The target is peroxisomal membrane protein PMP27 from Saccharomycetaceae: MVCDTLVYHPSVTRFVKFLDGSAGREKVLRLLQYLARFLAVQNSSLLARQLQAQFTTVRKFLRFLKPLNHLQAAAKFYDNKLASDNVVRVCNVLKNIFFAAYLSLDQVNLLRILKVIPVTVLTGKKIPRWSNWCWLFGLLSGLAMDLRKIQTSHAQIAAFVKAKSQSQGDEHEDHKKVLGKAYQDRYTALRRLFWDAADSFIVLNNLGYLSSNEEYVALSGVVTSILGMQDMWKAT
The starting design is a 77-residue minibinder: MLEKLFEKILKKYGSYYPASPTYKELVKIDIKKLKRKAKKNGGSDEALKEVEELEKMVEEFFKDYDAIFGPSESFNP

The predicted pose of the binder on its target:
């Protein structure tokens, strides 16, 4: 039966689970928003520009109360003295605080878009600029953390290669497994550095410190949306 | 005290972070070594039971950490 093969296929079940949370749907809309932005620039399409605006607004709705997640994460990182590199811990606290601030300011942007509050110098210029600065500081904290993780994983790989070559038996298999995990850690940190750098390119253009073609900004947003969806897909 | 042993194991690898697969593997190996030591030294039921309780505490710590931080880590504005 079609229901037995399509509906119960493991990939369909996994995709349904991915979409079950608001975070998965928000990430899909991020991809669609930047794709619409790219098409709006390429085709000079008013329809694509309007779709971009609608996807952006829906994303802001889905992010309601999301700052609480980031404040909880920041508090947990701050309280976790047992199992943390101090640089990584501090950067995680800062990143989550700045993202909570960004998301809170972005709710004011939503209220302006919905015309719940009037457009003023504060709501039309200052708050959008402050939200982008919060985004940038969150990304800077992330970039510092990514560089620290690359540095430590590189040093750890060197140490574990030496330990593996000098070990035998069960110790050798343990060192081999840890070395594999260290390579995984380095790759993840390098991938995240690229991701955070690409998002930094977007926010620097939003702030006016870069004046890149809008199509490149849109493509950068597509790339970082795909990277985020891949991470969420692996967690599903 | 079991709590002090838990803290000692988690603090041992201070240049890591809980989400690191390397850190998780290193802690797992240390617990495996503790189990072997408990079995070798006469196999006291109390010693082995204590190590198994420690393993559960460590697994719950990582599970709780990943549950709170996973969604936060995958987010981008």
């Amino acid at each position: 039966m079609v229901c037995d093969t399509l509906v119960y296929h493991p990939s369909v079940t996994r995709f349904v689970k991915f979409l079950d949370g608001s975070a998965g749907r928000e990430k899909v809309l991020r991809l669609l928003q930047y794709l619409a932005r790219f098409l709006a620039v390429q085709n000079s399409s008013l329809l694509a520009r309007q779709l971009q605006a609608q996807f952006t607004t829906v994303r802001k709705f889905l992010r309601f109360l999301k700052p609480l997640n980031h404040l909880q994460a920041a508090a947990k990182f701050y309280d976790n003295k047992l199992a943390s590199d101090n640089v990584v811990r501090v950067c995680n606290v800062l990143k989550n605080i700045f993202f909570a601030a960004y998301l809170s300011l972005d709710q004011v942007n939503l209220l302006r878009i919905l015309k719940v509050i009037p457009v003023t110098v504060l709501t039309g210029k200052k708050i959008p600029r402050w939200s982008n600065w919060c985004w940038l500081f969150g990304l800077l904290s992330g970039l510092a953390m990514d560089l620290r993780k690359i540095q430590t994983s590189h040093a750890q790989i060197a140490a574990f290669v030496k330990a593996k070559s000098q070990s035998q038996g069960d110790e050798h298999e343990d060192h081999k497994k840890v070395l594999g995990k260290a390579y995984q850690d380095r790759y993840t940190a390098l991938r995240r550095l690229f991701w955070d750098a690409a998002d930094s390119f977007i926010v620097l253009n939003n702030l006016g410190y870069l004046s890149s073609n809008e199509e490149y900004v849109a493509l950068s947003g597509v790339v970082t949306s795909i990277l985020g969806m891949q991470d969420m897909w692996k967690a599903t | 005290m079991l709590e002090k042993l838990f803290e000692k194991i988690l603090k041992k690898y201070g240049s890591y972070y809980p989400a690191s697969p390397t850190y998780k593997e290193l802690v797992k190996i240390d617990i495996k070594k503790l189990k072997r030591k408990a079995k070798k030294n006469g196999g006291s039921d109390e010693a082995l039971k204590e190590v198994e309780e420690l393993e559960k505490m460590v697994e719950e710590f990582f599970k709780d950490y990943d549950a709170i931080f996973g969604p936060s880590e995958s987010f981008n504005p």

PMP27 belongs to a family best known for helping peroxisomes multiply. The site is a mostly helical surface with distinct neighborhoods. One is basic, with K27, R30, R59, R63, K66, K95 and R192. Among and beside these lie aromatic residues, F77, F99, Y102 and W135. An acidic patch holds D170, E171, D174 and D185, and a short loop, N80 to D85, sits at one edge.

The binder is a bundle of three helices. Helix 1 and the loop after it face the target's 80–85 loop, helix 2 runs along the acidic patch, and the end of helix 3, with the short tail after it, reaches the basic and aromatic region. No binding has been measured here: the structures and every effect described below are computed.

Each variant is compared with the parent, meaning the best design so far.

Q: In helix 2, L26 packs against the target's V178, and R36 forms a salt bridge with D170. The first variant carries L26A and R36Q. Is it an improvement over the parent for binding the target?

A: No, it's predicted to be a step backward. A26 scarcely reaches V178, and Q36 has no steady partner on the target. The likely reason is lost bulk at one position and lost charge at the other: alanine offers little surface to pack, and neutral glutamine can't form a salt bridge with D170. The two losses come together, so their shares can't be separated.

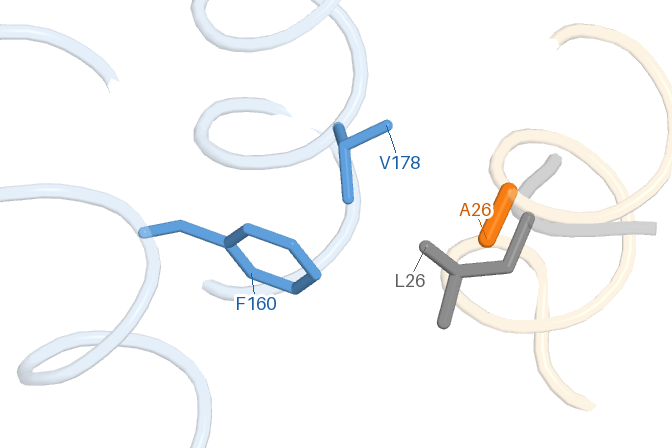
L26A in close-up, with the old side chain gray, the new one orange, and the target's F160 and V178 blue. These views use one predicted model apiece and draw its polar contacts as dashes; the text goes by what most predictions agree on, which may be fewer bonds.

Q: E25, also in helix 2, lies against the target's K177, V178 and K181. F61, in helix 3, packs on N80 and A83. Would the variant with E25D and F61W bind the target better or worse than the parent?

A: Much worse than the parent, by prediction. D25 keeps only K181, and W61 keeps only A83. Aspartate has the same charge as glutamate but is one carbon shorter, which may be why it covers less of the target. Contacts made by Y16 and P21 also disappear, and nothing here isolates either substitution.

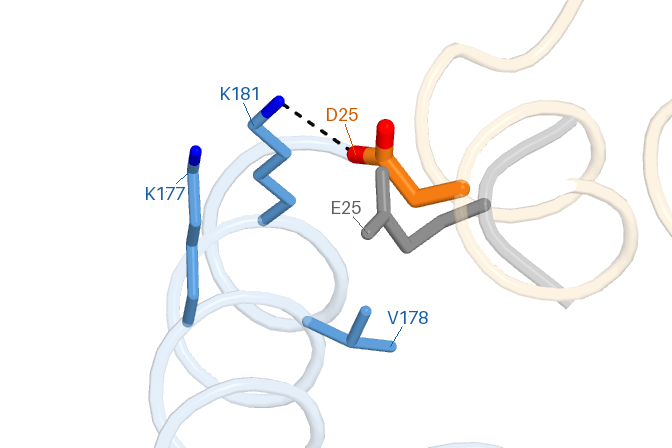
E25D in close-up, with the target's K177, V178 and K181.

Q: Two positions in helix 3 change next. Y65 packs on the target's F77 and N80, while S74 uses its backbone to hydrogen-bond K27. Does the binder bind the target better with Y65T and S74E?

A: No, worse, according to the model. E74 keeps the backbone bond and adds salt bridges to K95 and R192, yet T65 is left with only a glancing touch on N80. The new charge pairs evidently don't make up for what is lost. The small threonine, with no aromatic ring to lay against F77, is a plausible cause, though several contacts from helix 1 and its loop vanish too.

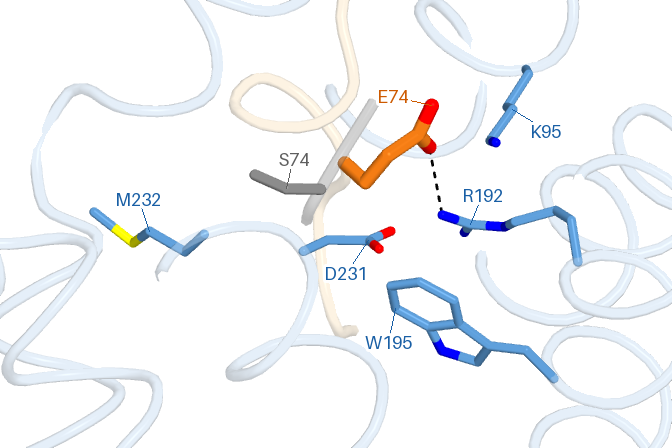
S74E in close-up, with the target's K95, R192, W195, D231 and M232.

Q: K32, in helix 2, forms a salt bridge with the target's D174. S72, near the end of helix 3, hydrogen-bonds N96. Is the pair K32R and S72Y expected to increase the affinity of the binder for the target?

A: Yes, an increase is expected, and both substitutions carry forward into a new parent. R32 keeps the salt bridge with D174. Y72 gives up the bond to N96 and packs across N69, H70 and A73 instead. The larger contact made by an aromatic side chain is the likeliest source of the gain, but K32R came along with it, so the credit isn't settled.

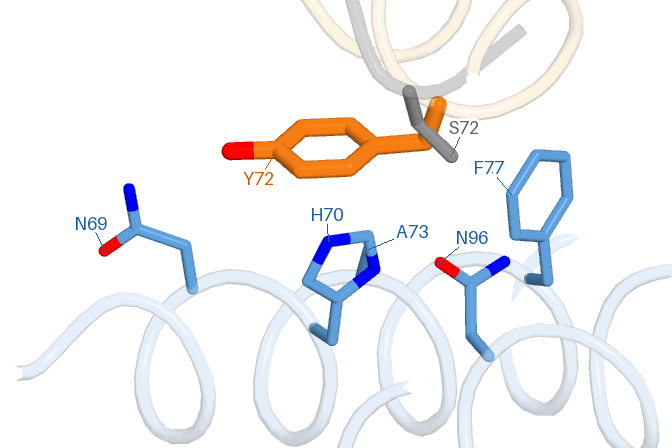
S72Y in close-up, with the target's N69, H70, A73, F77 and N96.

Q: In the loop before helix 2, P18 packs on the target's A83. The newly installed Y72 packs on N69, H70 and A73. Is the P18L and Y72F variant an improvement over the parent?

A: No, it's a step backward in the prediction. Oddly, both new side chains keep the listed contacts of the old ones: L18 still meets A83, and F72 still covers N69, H70 and A73. The visible losses are elsewhere, including hydrogen bonds from Y16 to Q156 and from S20 to D185. The direct contacts don't explain the result.

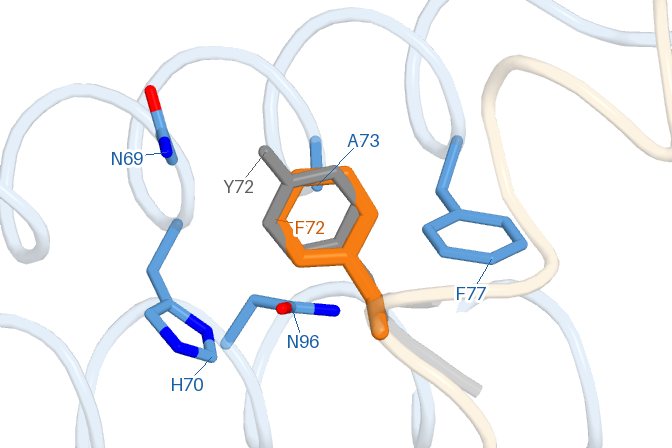
Y72F in close-up, with the target's N69, H70, A73, F77 and N96.

Q: S20, in the same loop, hydrogen-bonds the target's D185, and Y72 still packs on N69, H70 and A73. Would the variant with S20K and Y72T bind better or worse than the parent?

A: Far worse than the parent, as modelled. The prediction doesn't settle on a reliable way for this binder to dock, so there are no new contacts to interpret. Threonine is much smaller than tyrosine and has no ring, so lost packing at 72 may contribute, but S20K could matter as much.

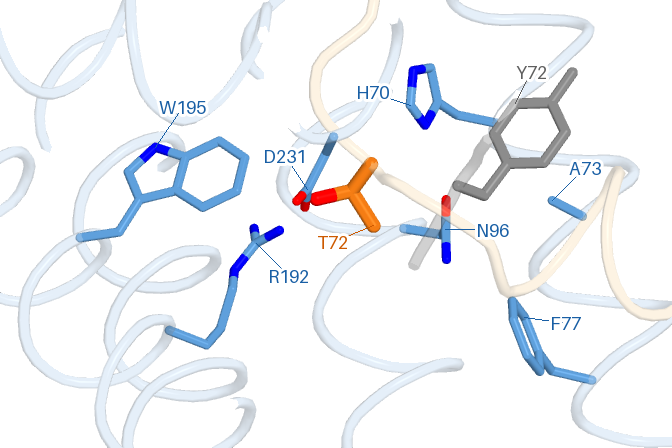
Y72T in close-up, with the variant laid onto the earlier design's pose, beside the target's H70, A73, F77, N96, R192, W195 and D231.

Q: At the end of helix 3, S74 now makes a backbone hydrogen bond to the target's R192. In the tail, N76 bonds to K27 through its backbone and to R192, D196 and D199 through its side chain. Does the binder bind the target better with S74R and N76H?

A: No, about the same is predicted, and the parent stays. R74 lies against D231, M232 and A235. H76 bonds to K27, W195 and D199 and packs on K27, R30, W195 and T224, but gives up R192 and D196. The new packing may roughly offset the lost polar contacts.

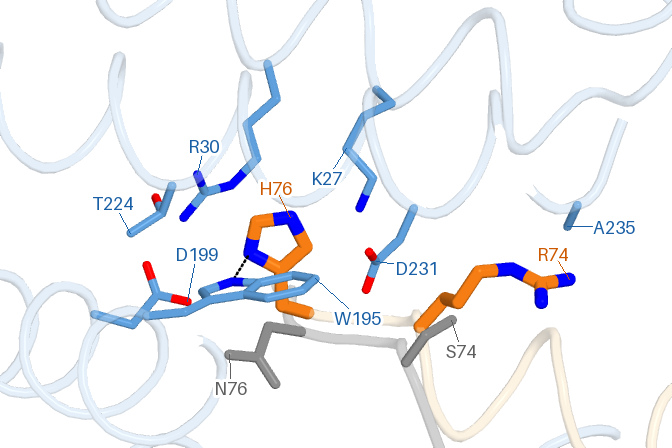
N76H and S74R in close-up, with the target's K27, R30, W195, D199, T224, D231 and A235.

Q: S20 hydrogen-bonds D185. E73, in helix 3, packs on the target's F77 and makes backbone hydrogen bonds to K95 and R192. Is S20V with E73N expected to increase the affinity of the binder for the target?

A: No; a large decrease is expected. V20 finds no steady contact, and N73 keeps only the backbone bond to R192. Valine's side chain can't hydrogen-bond, which would account for losing D185. Asparagine also removes a negative charge from a basic neighborhood. Either change could be behind the drop.

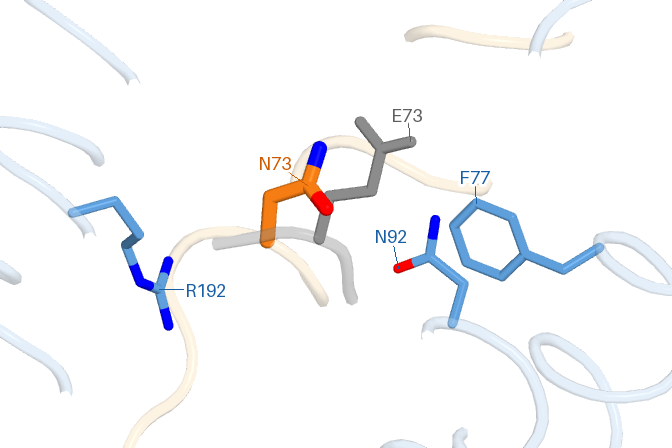
E73N in close-up, with the target's F77, N92 and R192.

Q: P21, at the start of helix 2, packs on the target's K181, Q184 and D185. F75, in the tail, packs on K66, H70 and F99. Is the P21A and F75Y variant an improvement over the parent?

A: Yes, a predicted improvement, and both substitutions carry forward. A21 packs on K181 alone but gains a backbone hydrogen bond to D185. Y75 keeps all three of its packing partners and adds a backbone bond to R192. Holding on to the aromatic ring probably helps, though the gain belongs to the pair.

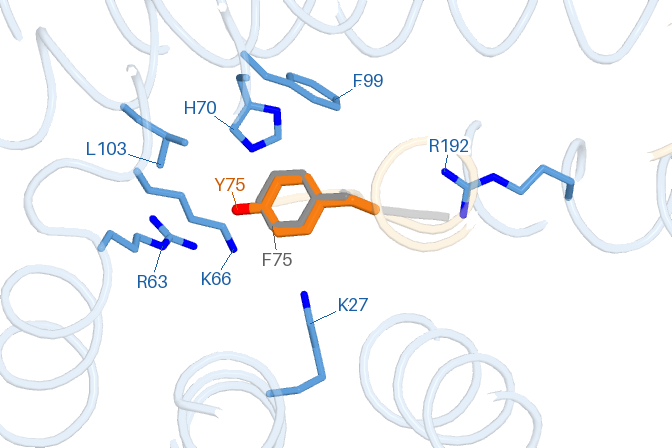
F75Y in close-up, with the target's K27, R63, K66, H70, F99, L103 and R192.

Q: In this new parent, E73 packs on F77, hydrogen-bonds N92 and makes a backbone bond to K95. P77, the last residue, bonds R30 through its backbone and packs on F99, Y102 and W135. Would the variant with E73T and P77V bind better or worse?

A: Far worse than the parent, in the prediction. T73 only grazes R192 and D231, while V77 keeps everything except F99. The greater loss of contact is at 73, where a short, neutral side chain replaces a longer, charged one. That makes E73T the likelier culprit, without proving it.

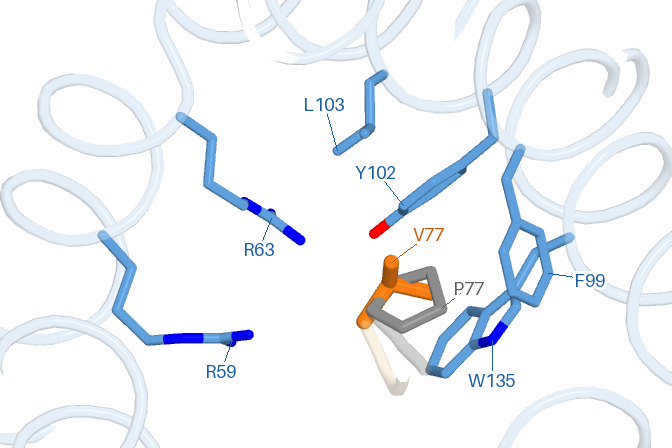
P77V in close-up, with the target's R59, R63, F99, Y102, L103 and W135.

Q: Two neighbors in helix 3 change together: Y72, packed on N69, H70 and A73, and E73, which contacts F77, N92 and K95. Does the binder bind the target better with Y72D and E73Y?

A: No, worse, by prediction. D72 hardly touches A23 and K66, Y73 packs on R192 alone, and the whole binder shifts on the target. Aspartate is small and charged, so it can't replace the packing of an aromatic ring. With the pose moving, the separate effects can't be untangled.

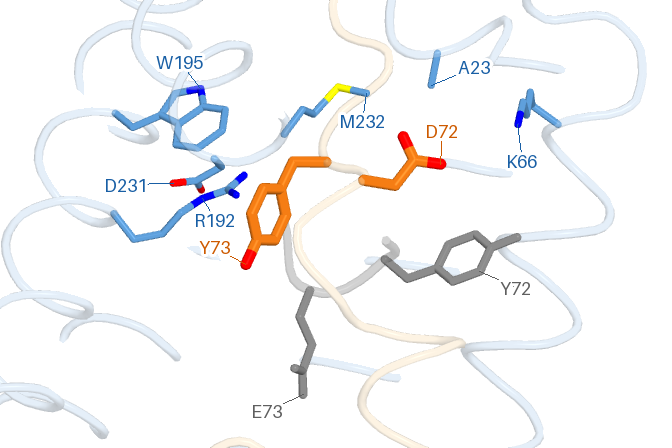
E73Y and Y72D in close-up, with the old binder laid onto the new pose, beside the target's A23, K66, R192, W195, D231 and M232.

Q: Y17, in the loop after helix 1, packs on the target's V88 and K149. L26 packs on F160 and V178. Are Y17R and L26I expected to increase the affinity of the binder for the target?

A: No; a decrease is expected. I26 keeps both of its partners. R17 still packs on K149 but loses V88, and it brings one positive charge close to another. That repulsion is a reasonable explanation, although L26I isn't cleared by its unchanged contacts.

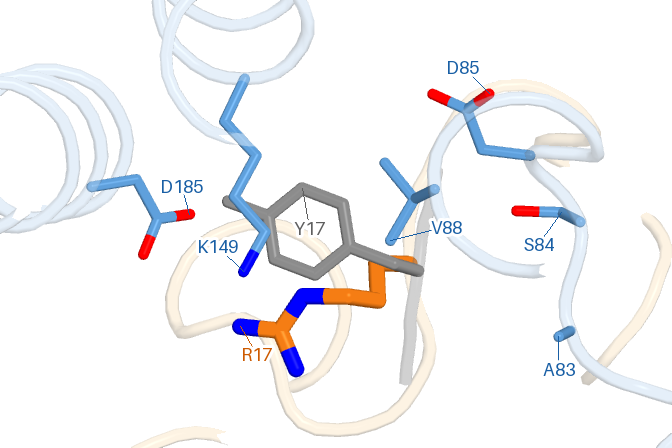
Y17R in close-up, with the target's A83, S84, D85, V88, K149 and D185.

Q: T22, in helix 2, hydrogen-bonds D185 and the backbone of A182. N76 bonds K27 through its backbone and R192, D196 and D199 through its side chain. Is the T22F and N76K variant an improvement over the parent?

A: No, it's modelled as a step backward. F22 trades its side-chain hydrogen bonds for packing on Q156, F160, V178 and A182. K76 gains a salt bridge with D199 but sits near the like-charged R192. That crowding of positive charge may be part of the cost, and the lost polar bonds at 22 may be another.

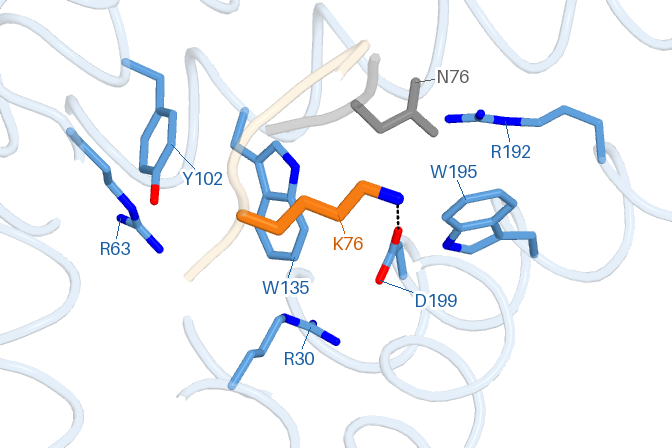
N76K in close-up, with the old binder laid onto the new pose, beside the target's R30, R63, Y102, W135, R192, W195 and D199.

Q: S15, in the loop after helix 1, makes only slight contact with D85 and T152, while L26 packs on F160 and V178. Would the variant with S15N and L26P bind better or worse than the parent?

A: Far worse than the parent, as predicted, with no dependable docked arrangement to examine. Proline tends to disrupt a helix when placed inside one, and 26 lies within helix 2, so L26P is the natural suspect. S15N can't be ruled out.

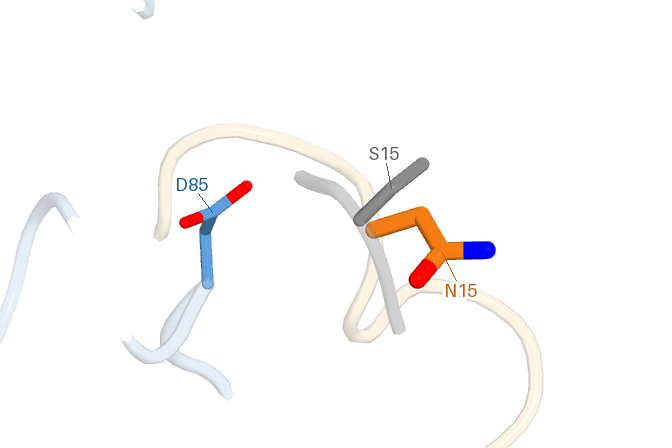
S15N in close-up, with the variant laid onto the earlier design's pose, beside the target's D85.

Q: S15 touches D85 and T152 lightly, and S74 both hydrogen-bonds and packs on the target's D231. Does the binder bind the target better with S15G and S74R?

A: No, about the same is predicted. G15 still makes only light contact, now including S84. R74 packs on D231 and A235. Arginine's length and positive charge suit a spot beside an aspartate, which may balance the lost hydrogen bond and some packing lost elsewhere.

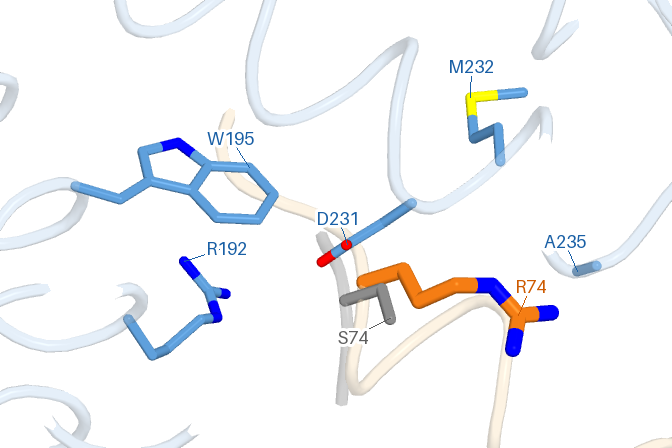
S74R in close-up, with the target's R192, W195, D231, M232 and A235.

Q: K11, in helix 1, packs on the target's L82. Y16, in the following loop, pairs backbone to backbone with D85, packs on T152 and Q156, and hydrogen-bonds Q156. Are K11Q and Y16S expected to increase the affinity of the binder for the target?

A: No; no change is expected. Q11 still packs on L82. S16 keeps the backbone pairing with D85 but loses T152 and Q156. The surviving backbone bond may matter more than the tyrosine side chain here.

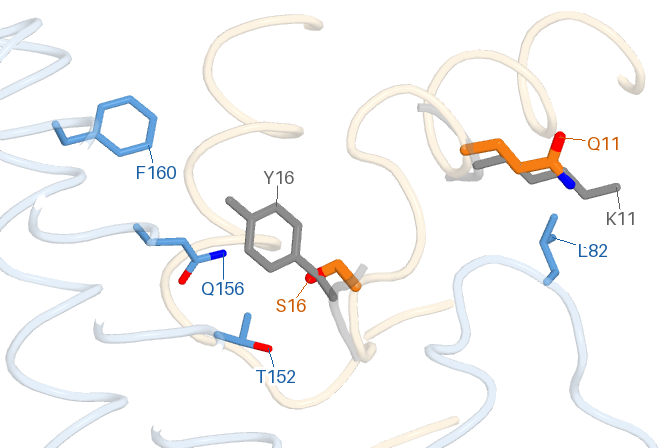
Y16S and K11Q in close-up, with the target's L82, T152, Q156 and F160.

The best design overall is therefore the parent carrying K32R, S72Y, P21A and F75Y, predicted to bind better than the start: MLEKLFEKILKKYGSYYPASATYKELVKIDIRKLKRKAKKNGGSDEALKEVEELEKMVEEFFKDYDAIFGPYESYNP

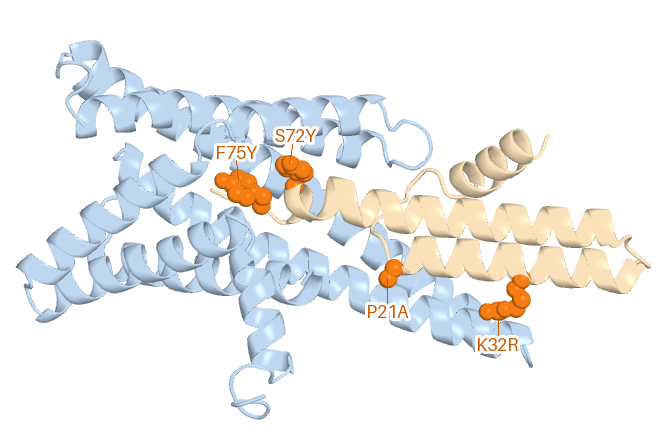
The whole final complex, with the target pale blue, the binder pale orange, and the side chains that differ from the start shown as orange spheres.

What does this target want from a binder? The predictions favor a firm anchor at the end of helix 3 and in the tail. Position 72 looks best as tyrosine: phenylalanine, threonine and aspartate all came out worse, though each had a companion substitution. Position 75 suits an aromatic residue over K66, H70 and F99. At 73, keep glutamate, since asparagine, threonine and tyrosine all fared worse. Position 76 appears to want a polar side chain; histidine held level, while lysine, near R192, did not. Position 74 is more forgiving, accepting serine or arginine beside D231.

Along helix 2, the predictions favor basic residues at 32 and 36, facing D174 and D170, and leucine at 26, where alanine, isoleucine and proline all appeared in weaker variants. Serine at 20, able to bond D185, also looks worth keeping. Near the target's 80–85 loop, positions 11, 15 and 16 tolerate some change, provided the backbone pairing at 16 survives.

The things to avoid are added positive charge near K149 or R192, small side chains where an aromatic ring packs, and proline within helix 2. Because the substitutions were made in pairs, these remain leanings, not rules.